Target, prefoldin subunit 4 from Miridae: MTTIKSPEGDTEVNVLLEDQKKINRFARLHAKNDEISQEINDKKNELKNLDDAIDEMELMDDDEEVPFVVGESHIFETAATAKENIENIKKKVLDSIGDLQKTIDEQNAEMSNLKAELYAKFGNNINLEKED
Starting binder, an antibody Fv (VH and VL): VH: QVQLQQSDAELVKPGASVKISCKASGYTFTQYRLHWAKQKPEQGLEWIGYIDPKKGKMKYNEKFKGKATLTADKSSSTAYMQLNSLTSEDSAVYFCKRNHIDHWGQGTTLTVSS VL: DIQMTQSPASLSVSVGETVTITCRASENSSYNVAWYQQKQGKSPQLLVYAAIVLADGVPSRFSGSGSGTQYSLKINSLQSEDFGSYYCQHALHGQYTFGGGTRLEIK

Predicted complex (target, then binder):
Amino acid sequence: MTTIKSPEGDTEVNVLLEDQKKINRFARLHAKNDEISQEINDKKNELKNLDDAIDEMELMDDDEEVPFVVGESHIFETAATAKENIENIKKKVLDSIGDLQKTIDEQNAEMSNLKAELYAKFGNNINLEKED
Amino acid sequence: QVQLQQSDAELVKPGASVKISCKASGYTFTQYRLHWAKQKPEQGLEWIGYIDPKKGKMKYNEKFKGKATLTADKSSSTAYMQLNSLTSEDSAVYFCKRNHIDHWGQGTTLTVSS
Amino acid sequence: DIQMTQSPASLSVSVGETVTITCRASENSSYNVAWYQQKQGKSPQLLVYAAIVLADGVPSRFSGSGSGTQYSLKINSLQSEDFGSYYCQHALHGQYTFGGGTRLEIK
């Protein structure tokens, strides 16, 4: 929640249009960070499931067949091929987590800059801290 | 709460055998492989092997084939590692570890002394 | 078997500094790298898995990075509880190889 108070005195602290744009940008980045954080958590759960699948397949003979879903059809692959396919999926999930984390890092840096600018101008008259 | 409780420290003579236990609790024992690792004093970690308690299948580091034998007892949720033909080079702390993420036993110190 | 060459073997640093520990795999590890912290007399504890994913409960000052054959653990703004030994591990396709370790000491 963002609140602003304008103290009376020799110089008034007014909320300019540019200040309101910064406040709106901060709030938008905060909401996007929450969405991205949830997506990262979902992908971490997917990694756990992929690792469990690989663990089960490492103890199979390489030529044992397992069902593999392609669209709505099932085909049978060897355990060796299925492990390789799961590892490829795992790599894509990790690449996605890396990209998402890079985006969060960039947005946090911008949020920190915006926070510093707004606190420098408005001091204790605004609150940009995350609520629990 | 996941726990891996290892057996007590052992002091044994060269040439003997020892069997170290790792009792699992707080999870379904047969869902995860159990790994074993060796750490000599002031040295790094070495992977010994794992056992799949569900199927009774094992995989060993080649360095430890013939030295270590891994077994598991599903009824007691306990894994075992037997070490044969002990020498002073086998003096180390031995850890069991669950395969998924991070649960280690507390370690079992083995001292092989003449 | 894949080998993990970890460096440096030891570091002497002060609280508040930033530290980077590296592991080079002899072949492509495909992100199958974990990082562990071990305090003297204790079991190792997982910090990072899958090269880049922070384990639950690990402070955000720890981070993992890398791909292919080059992997790193970074510790920002060291705390007094961070001193100890650190190990990387490759774990893929029946190969489970630890790096030689890095001892992190107070300067």
């Amino acid at each position: 929640m963002t609140t602003i108070k304008s103290p009376e005195g020799d110089t008034e602290v007014n909320v300019l249009l540019e200040d309101q744009k910064k406040i709106n940008r901060f709030a938008r980045l905060h909401a996007k960070n929450d969405e991205i954080s949830q997506e990262i958590n979902d992908k971490k759960n997917e990694l756990k499931n992929l690792d469990d699948a690989i663990d089960e397949m490492e103890l199979m003979d390489d030529d044992e067949e397992v069902p593999f879903v392609v669209g709505e059809s099932h085909i049978f692959e060897t355990a060796a091929t299925a492990k390789e396919n799961i590892e490829n999926i795992k790599k894509k999930v990790l690449d996605s987590i890396g990209d998402l984390q890079k985006t969060i890092d960039e947005q946090n840096a911008e949020m920190s800059n915006l926070k510093a600018e707004l606190y420098a101008k408005f001091g204790n008259n605004i609150n940009l801290e995350k609520e629990d | 709460q996941v726990q891996l409780q290892q057996s007590d420290a052992e002091l044994v003579k060269p040439g003997a055998s020892v069997k170290i236990s790792c009792k699992a609790s707080g999870y379904t024992f047969t869902q995860y492989r159990l790994h074993w690792a060796k750490q000599k004093p002031e040295q790094g970690l070495e992977w010994i092997g794992y056992i799949d308690p569900k199927k009774g299948k094992m995989k060993y580091n080649e360095k430890f084939k013939g030295k270590a034998t891994l077994t598991a007892d599903k009824s007691s949720s306990t894994a075992y590692m037997q070490l044969n033909s002990l020498t002073s080079e086998d003096s180390a702390v031995y850890f069991c570890k669950r395969n998924h993420i991070d649960h280690w036993g507390q370690g079992t110190t083995l001292t092989v002394s003449s | 078997d894949i080998q993990m060459t970890q460096s440096p073997a030891s570091l002497s640093v002060s609280v508040g500094e930033t530290v980077t520990i590296t592991c080079r795999a002899s072949e492509n590890s495909s992100y199958n790298v974990a990082w562990y912290q071990q305090k003297q007399g204790k079991s190792p504890q997982l910090l990072v898995y899958a090269a880049i994913v922070l384990a639950d409960g690990v402070p955000s000052r720890f981070s993992g990075s890398g791909s292919g054959t080059q992997y790193s653990l970074k510790i920002n703004s060291l705390q007094s509880e961070d001193f100890g030994s650190y190990y990387c591990q490759h774990a893929l396709h029946g190969q489970y190889t630890f790096g030689g370790g890095t001892r992190l000491e107070i300067k």

The target belongs to prefoldin, a chaperone complex that helps newly made proteins to fold. The site lay on two helical stretches, roughly Lys44 to Leu59 and Lys83 to Gln101, and the loop just after Leu59. It combined acids (Asp51, Asp52, Asp55, Glu58), a nonpolar patch (Leu47, Leu94, Ile97) and scattered lysines.

Binder residues carry the prefix H: (heavy chain) or L: (light chain), numbered sequentially along each chain; residues without a prefix are the target's. In the starting model, the heavy chain faced the acids and Leu59, while the light chain covered Lys91, Leu94 and Ile97.

Nothing here was measured: structures and contacts are models, and each effect was judged from a structure predictor's own score for the interface. Every design applied its swaps to the running best, which at first was the starting binder.

## H:His100Arg + H:Ile101Tyr + L:Tyr96Phe

Two swaps fell in CDR-H3 and one in CDR-L3. H:His100 hydrogen-bonded to Asp52 and H:Ile101 packed against Lys48, while L:Tyr96 had no steady contact with the target.

The trio was predicted to be tolerated, with no real change, and the running best stayed as it was. H:Arg100 formed a salt bridge with Asp55, but H:Tyr101 and L:Phe96 held nothing steadily. The new charge pairing may have been offset by the packing lost at Lys48.

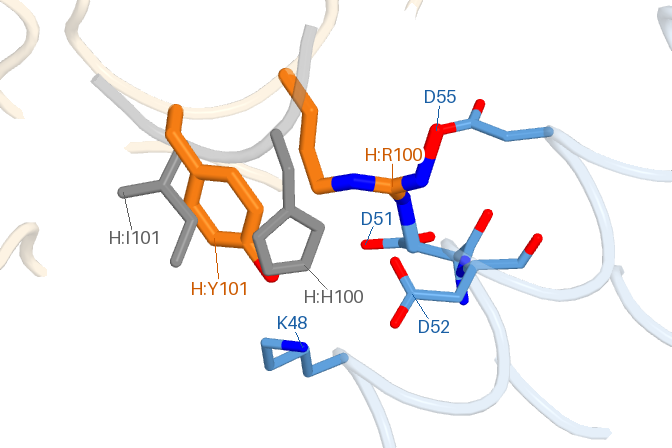
H:His100Arg and H:Ile101Tyr near Lys48, Asp51, Asp52 and Asp55, with the old side chains gray, the new ones orange and the target's residues blue. Only one of the repeated predictions is pictured each time, with dashes for its possible hydrogen bonds; the text counts only contacts that most of the models share.

## H:Tyr32His

H:Tyr32, in CDR-H1, made only marginal contact with Asp52.

By the score, this swap was neutral, and it was not carried forward. H:His32 grazed Asp55 and Leu59 instead. With so little contact before or after, there was probably little to gain or lose.

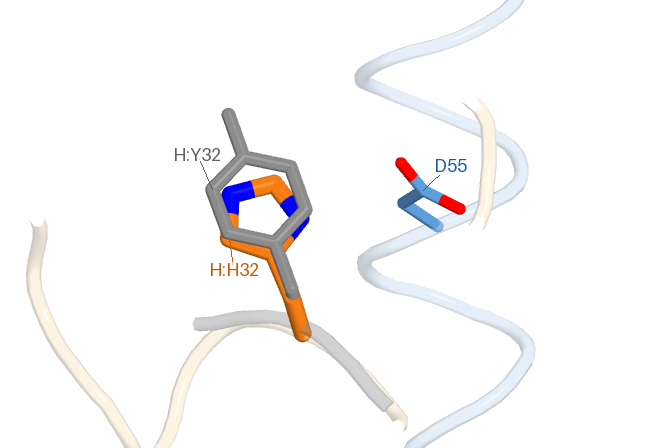
H:Tyr32His near Asp55, with the old binder laid onto the new pose.

## H:His100Arg + L:Val53Glu + L:Leu54Asp

H:His100 hydrogen-bonded to Asp52. In CDR-L2, L:Val53 packed against Lys44 and L:Leu54 brushed the same lysine.

The combination was strongly disfavored by the calculation, and the running best stood. The model placed none of the three new side chains reliably, so contacts cannot explain the drop. One possibility is that two added acids suited the nonpolar part of the site poorly.

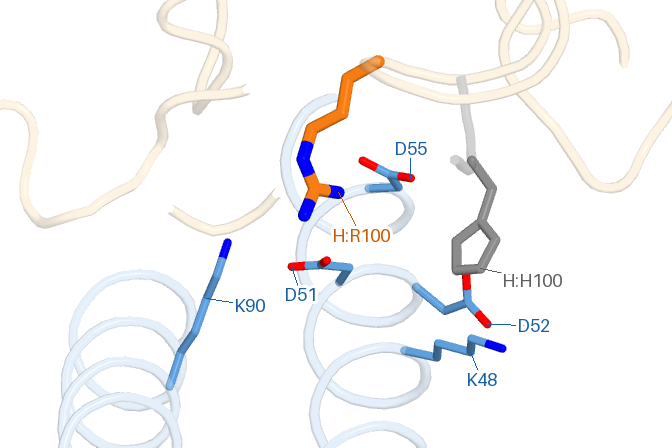
H:His100Arg near Lys48, Asp51, Asp52, Asp55 and Lys90, with the variant laid onto the earlier design's pose.

## H:Tyr32Phe

This swap returned to H:Tyr32 and its faint contact with Asp52, removing the hydroxyl but keeping the ring.

It was predicted to be tolerated, leaving the score essentially level and the running best in place. H:Phe32 had no steady contact with the target. As with histidine, the position seemed too peripheral for the change to matter.

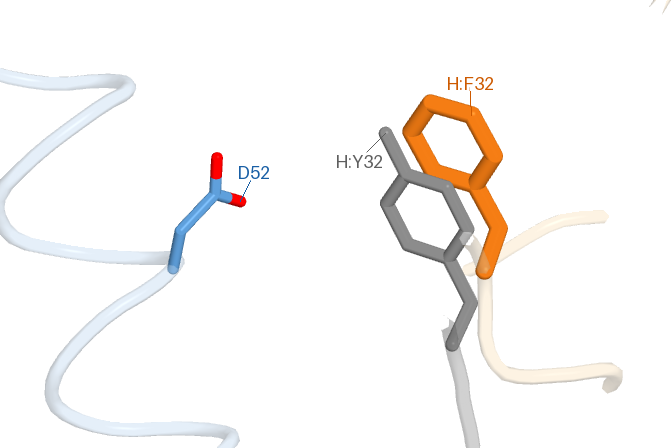
H:Tyr32Phe near Asp52.

## H:Asp52Glu + L:Tyr31Leu + L:Gly94Ala

H:Asp52, in CDR-H2, packed against Leu59. L:Tyr31, in CDR-L1, packed against Lys91 and Leu94 and hydrogen-bonded to Asp95. L:Gly94, in CDR-L3, just reached Glu58.

The calculation called this design inferior, and it was set aside. H:Glu52 still packed against Leu59 and L:Ala94 still grazed Glu58, but L:Leu31 kept only a slight touch on Leu94. Losing the tyrosine's ring and hydroxyl is a likely contributor, though the three swaps were not separated.

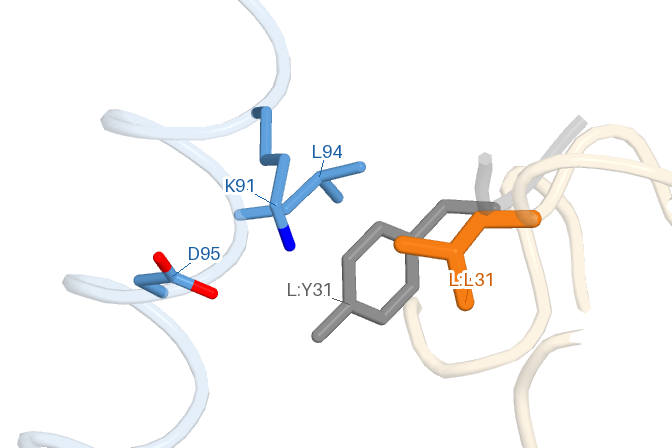
L:Tyr31Leu near Lys91, Leu94 and Asp95.

## H:Ile101Pro + L:Ile52Ser + L:Gly94Thr

H:Ile101 packed against Lys48, L:Ile52 in CDR-L2 packed against Leu94 and Ile97, and L:Gly94 made slight contact with Glu58.

Together the swaps were predicted to weaken binding, so none was kept. H:Pro101 and L:Thr94 had no steady contact, L:Ser52 only skimmed Leu94, and H:Asn99 lost its hydrogen bond to Asp55. A small polar serine probably suited the nonpolar patch less well than isoleucine, but the share of each swap is unknown.

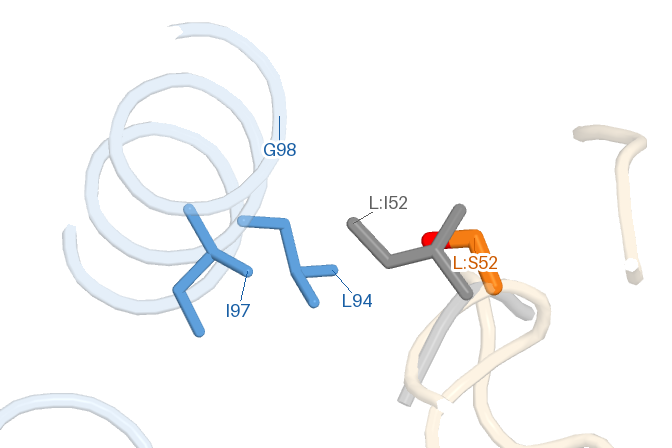
L:Ile52Ser near Leu94, Ile97 and Gly98.

## L:Asp56Glu

L:Asp56, at the edge of CDR-L2, lightly touched Lys48.

The score barely registered the swap, and the running best was unchanged. L:Glu56 made no steady contact. The charge was the same and the original contact slight, which may be why little changed.

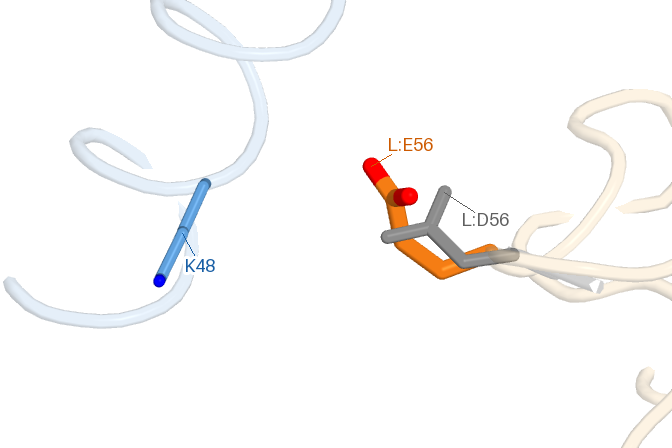
L:Asp56Glu near Lys48.

## H:Arg33Tyr + H:Tyr50Ile + H:Asn99Ser

H:Arg33, in CDR-H1, packed against Asp55 and formed salt bridges with Asp55 and Glu58. H:Tyr50 packed against Leu59, and H:Asn99 hydrogen-bonded to Asp55.

This rearrangement was predicted to be tolerated, neither better nor worse, and was not carried forward. H:Tyr33 packed against Asp55, Glu56, Glu58 and Leu59 and hydrogen-bonded to the backbone of Glu56 and Leu59. H:Ile50 kept its packing on Leu59, while H:Ser99 only touched Asp55. L:Gly94 gained a backbone hydrogen bond to Glu58, and H:Asp52 lost its packing on Leu59. The tyrosine's broad new contacts may have made up for the lost salt bridges.

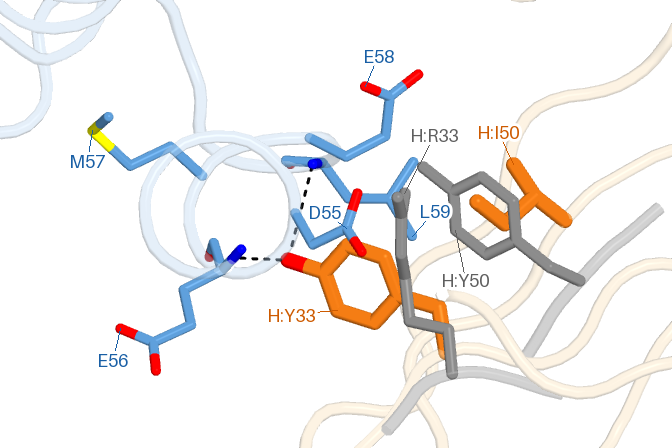
H:Arg33Tyr and H:Tyr50Ile near Asp55, Glu56, Met57, Glu58 and Leu59.

## H:His100Arg

Here the CDR-H3 swap stood alone, replacing the histidine that hydrogen-bonded to Asp52.

It was predicted to be advantageous, by a plain margin, and became the running best. H:Arg100 packed against Asp51 and Asp55 and formed salt bridges with Asp52 and Asp55, while L:Gly94 gained a backbone hydrogen bond to Glu58. A positive charge among clustered acids is the likely reason. The result also suggests that the earlier drop with L:Val53Glu and L:Leu54Asp came from those light-chain swaps, singly or together.

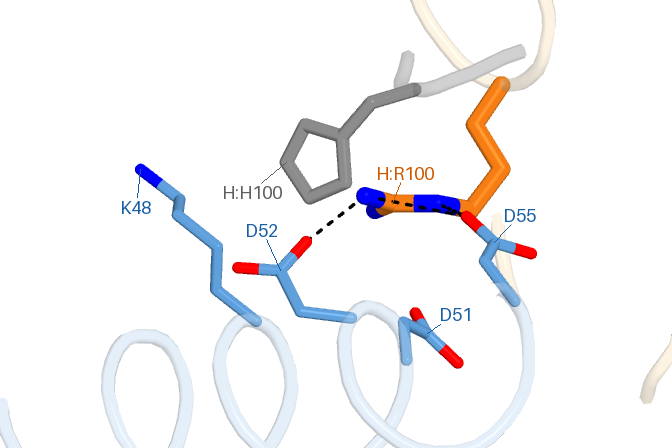
H:His100Arg near Lys48, Asp51, Asp52 and Asp55.

## L:Ile52Thr + L:Leu54Tyr + L:Tyr96Ser

In the running best, L:Ile52 packed against Leu94 and Ile97 and made a backbone hydrogen bond to Gln101. L:Leu54 barely met Lys44, and L:Tyr96 hydrogen-bonded to Glu58.

The design was far inferior by the score and was dropped. L:Thr52 kept the backbone bond but not the packing. L:Tyr54 gained contacts with Lys44, Gln101 and Asp105, and L:Ser96 had none that lasted. The binder also shifted, and L:Tyr31 lost its contacts with Leu94 and Asp95. Reduced nonpolar packing may have contributed, but no single swap can be blamed.

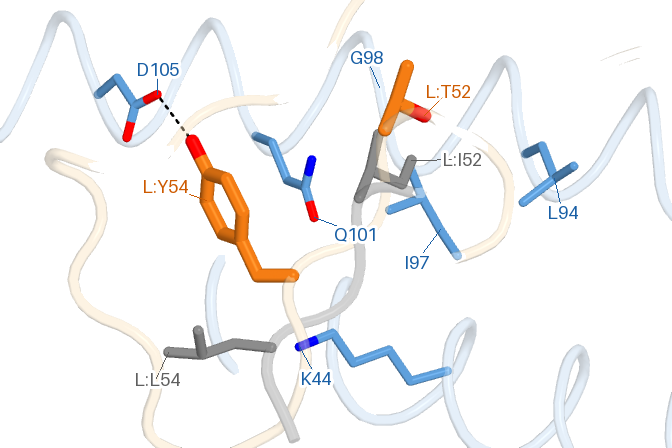
L:Ile52Thr and L:Leu54Tyr near Lys44, Leu94, Ile97, Gly98, Gln101 and Asp105.

## L:Gly94Val

L:Gly94 made a backbone hydrogen bond to Glu58.

The swap was disfavored by the calculation, and the running best stood. L:Val94 had no steady contact, and L:Tyr96 lost its hydrogen bond to Glu58, although L:His93 now packed against and hydrogen-bonded to that residue. A bulkier side chain in place of glycine probably disturbed this part of the loop.

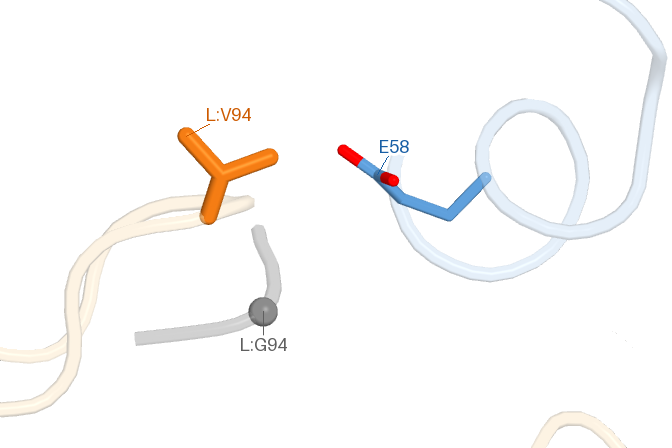
L:Gly94Val near Glu58.

## H:Tyr32His + H:Asp52Ala + L:Val53Ile

H:Tyr32 had no steady contact in the running best. H:Asp52 packed against Leu59, and L:Val53 against Lys44.

This trio was predicted to strengthen binding, again plainly, and all three swaps were carried forward. H:His32 and H:Ala52 only grazed Leu59, but L:Ile53 packed against Lys44, Leu47, Leu94 and Ile97. H:Lys55 gained a salt bridge with Glu64, and H:Lys57 hydrogen bonds to the backbone of Glu58 and Met60. Several light-chain hydrogen bonds disappeared, including that of L:Gly94. The larger isoleucine may have helped by covering more nonpolar surface, though its effect was not isolated.

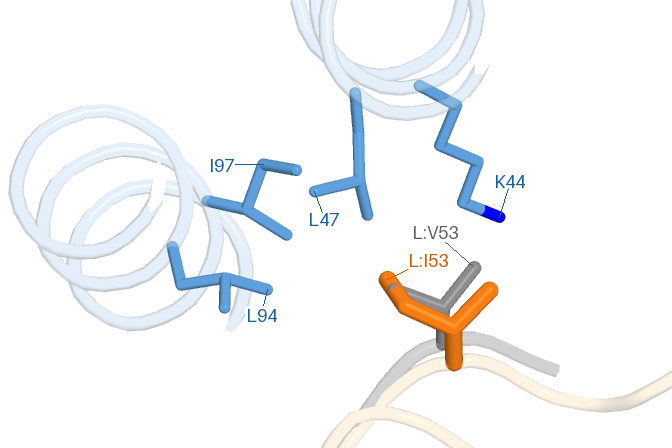
L:Val53Ile near Lys44, Leu47, Leu94 and Ile97.

## H:Arg33Phe + L:Tyr31Lys + L:His93Arg

H:Arg33 packed against and formed a salt bridge with Glu58. L:Tyr31 packed against Lys91, Leu94 and Asp95 and hydrogen-bonded to Asp95, while L:His93 hydrogen-bonded to Glu87.

The combination was predicted to be damaging, and the running best stayed. H:Phe33 packed against Leu59, and L:Lys31 only skimmed Leu94 and Asp95. L:Arg93 formed a salt bridge with Glu87 but sat near the like-charged Lys83. The new contacts of H:Lys55 and H:Lys57 were lost. Weaker contact at L:31 is one plausible cause among several.

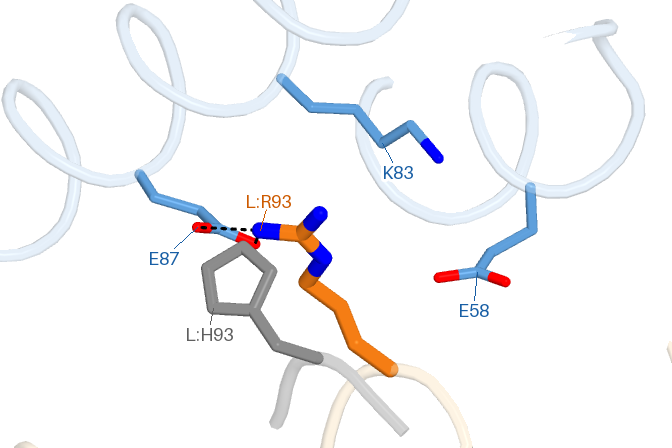
L:His93Arg near Glu58, Lys83 and Glu87.

## H:Arg33His + L:Tyr31Leu + L:His93Arg

The same three positions changed again, starting from the same contacts with Glu58, with Lys91, Leu94 and Asp95, and with Glu87.

By the score this design was much inferior, and nothing was kept. H:His33 packed against Asp55, L:Leu31 against Leu94 alone, and L:Arg93 paired with Glu87. The binder shifted, and H:Lys55 and H:Lys57 again lost their polar contacts beyond Leu59. The salt bridge at Glu87 evidently did not compensate, but the swaps cannot be separated.

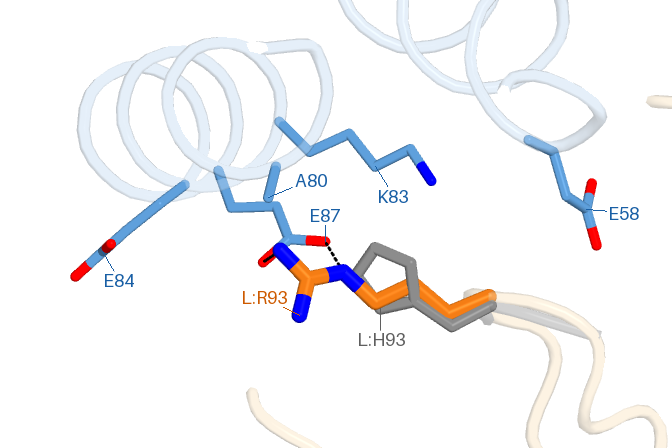
L:His93Arg near Glu58, Ala80, Lys83, Glu84 and Glu87, with the old binder laid onto the new pose.

## L:Tyr31Lys

This swap tested L:31 alone, where tyrosine packed against Lys91, Leu94 and Asp95 and hydrogen-bonded to Asp95.

It was predicted to weaken binding greatly, and the tyrosine stayed. L:Lys31 formed a salt bridge with Asp95 but lost the packing. One charge pair probably could not replace the aromatic contact, particularly with Lys91 close by.

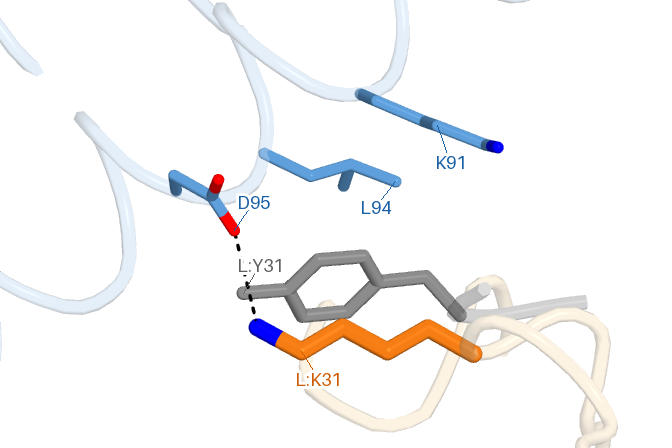
L:Tyr31Lys near Lys91, Leu94 and Asp95.

## L:Ser30Asp + L:Tyr49Lys + L:Leu92Gln

L:Ser30, in CDR-L1, just touched Lys91. L:Tyr49, in the framework, had no steady contact, and L:Leu92, in CDR-L3, packed against Glu87.

The set was disfavored by the calculation and not adopted. L:Asp30 packed against Lys91, whereas L:Lys49 and L:Gln92 held nothing steadily. Loss of the L:Leu92 packing may have contributed, but the contacts do not settle which swap mattered.

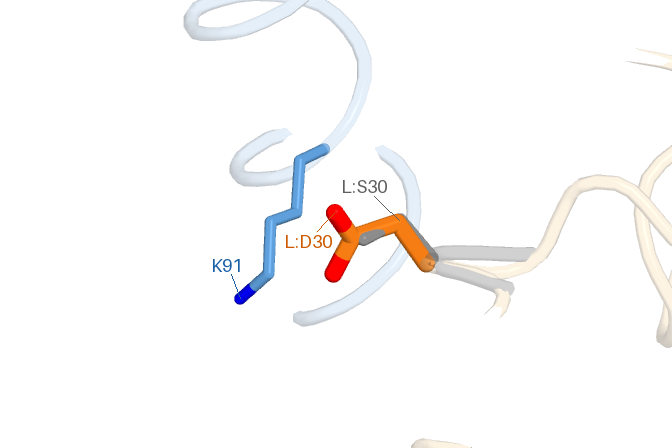
L:Ser30Asp near Lys91.

## L:Leu92Arg

L:Leu92 packed against Glu87.

The swap was predicted to be tolerated, with no meaningful difference, so the leucine remained. L:Arg92 kept the packing and added a salt bridge with Glu87, and L:Ile52 gained a backbone hydrogen bond to Gln101. The extra charge pairing seemingly brought no net benefit.

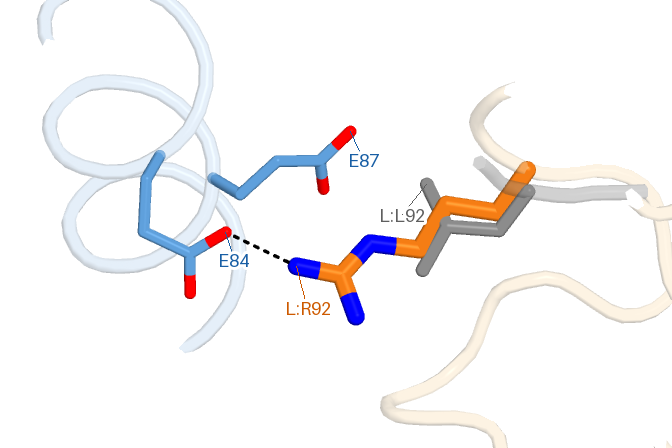
L:Leu92Arg near Glu84 and Glu87.

## The best design

The overall best was the design carrying H:Tyr32His, H:Asp52Ala, H:His100Arg and L:Val53Ile. It was far superior to the starting binder by the score, though its modelled interface earned only moderate confidence.

Best design: VH: QVQLQQSDAELVKPGASVKISCKASGYTFTQHRLHWAKQKPEQGLEWIGYIAPKKGKMKYNEKFKGKATLTADKSSSTAYMQLNSLTSEDSAVYFCKRNRIDHWGQGTTLTVSS VL: DIQMTQSPASLSVSVGETVTITCRASENSSYNVAWYQQKQGKSPQLLVYAAIILADGVPSRFSGSGSGTQYSLKINSLQSEDFGSYYCQHALHGQYTFGGGTRLEIK

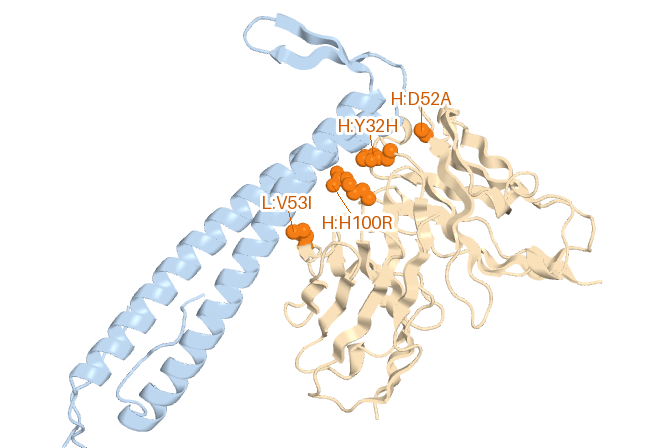
The whole final complex, with the target pale blue, the binder pale orange and the side chains that differ from the start shown as orange spheres.

## What this target wants from a binder

The predictions favor a positive side chain at H:100, facing Asp51, Asp52 and Asp55; arginine there was the clearest single gain. At L:31 they favor tyrosine, which combines an aromatic ring with a hydrogen bond to Asp95. Lysine alone was strongly disfavored, and leucine appeared only in losing combinations.

Nonpolar side chains appear to suit L:52 and L:53, beside Leu47, Leu94 and Ile97. Isoleucine at L:53 came with a gain, while polar swaps at L:52 and an acid at L:53 came with losses, always alongside other changes. At L:94 glycine looks best: valine alone was disfavored, and alanine and threonine fared poorly in combinations.

Some positions look permissive. H:32 accepted histidine or phenylalanine, L:56 accepted glutamate, and L:92 accepted arginine as readily as leucine. H:33 is unresolved: tyrosine was tolerated alongside other swaps, whereas phenylalanine and histidine were tried only with changes at L:31 that could account for the losses. The benefit of alanine at H:52 is likewise unproven on its own.

The predictions therefore advise against trading L:Tyr31 for a charge, adding bulk at L:94, or placing acids in the light-chain loop over the nonpolar patch. They also caution that a new salt bridge does not by itself make a better design.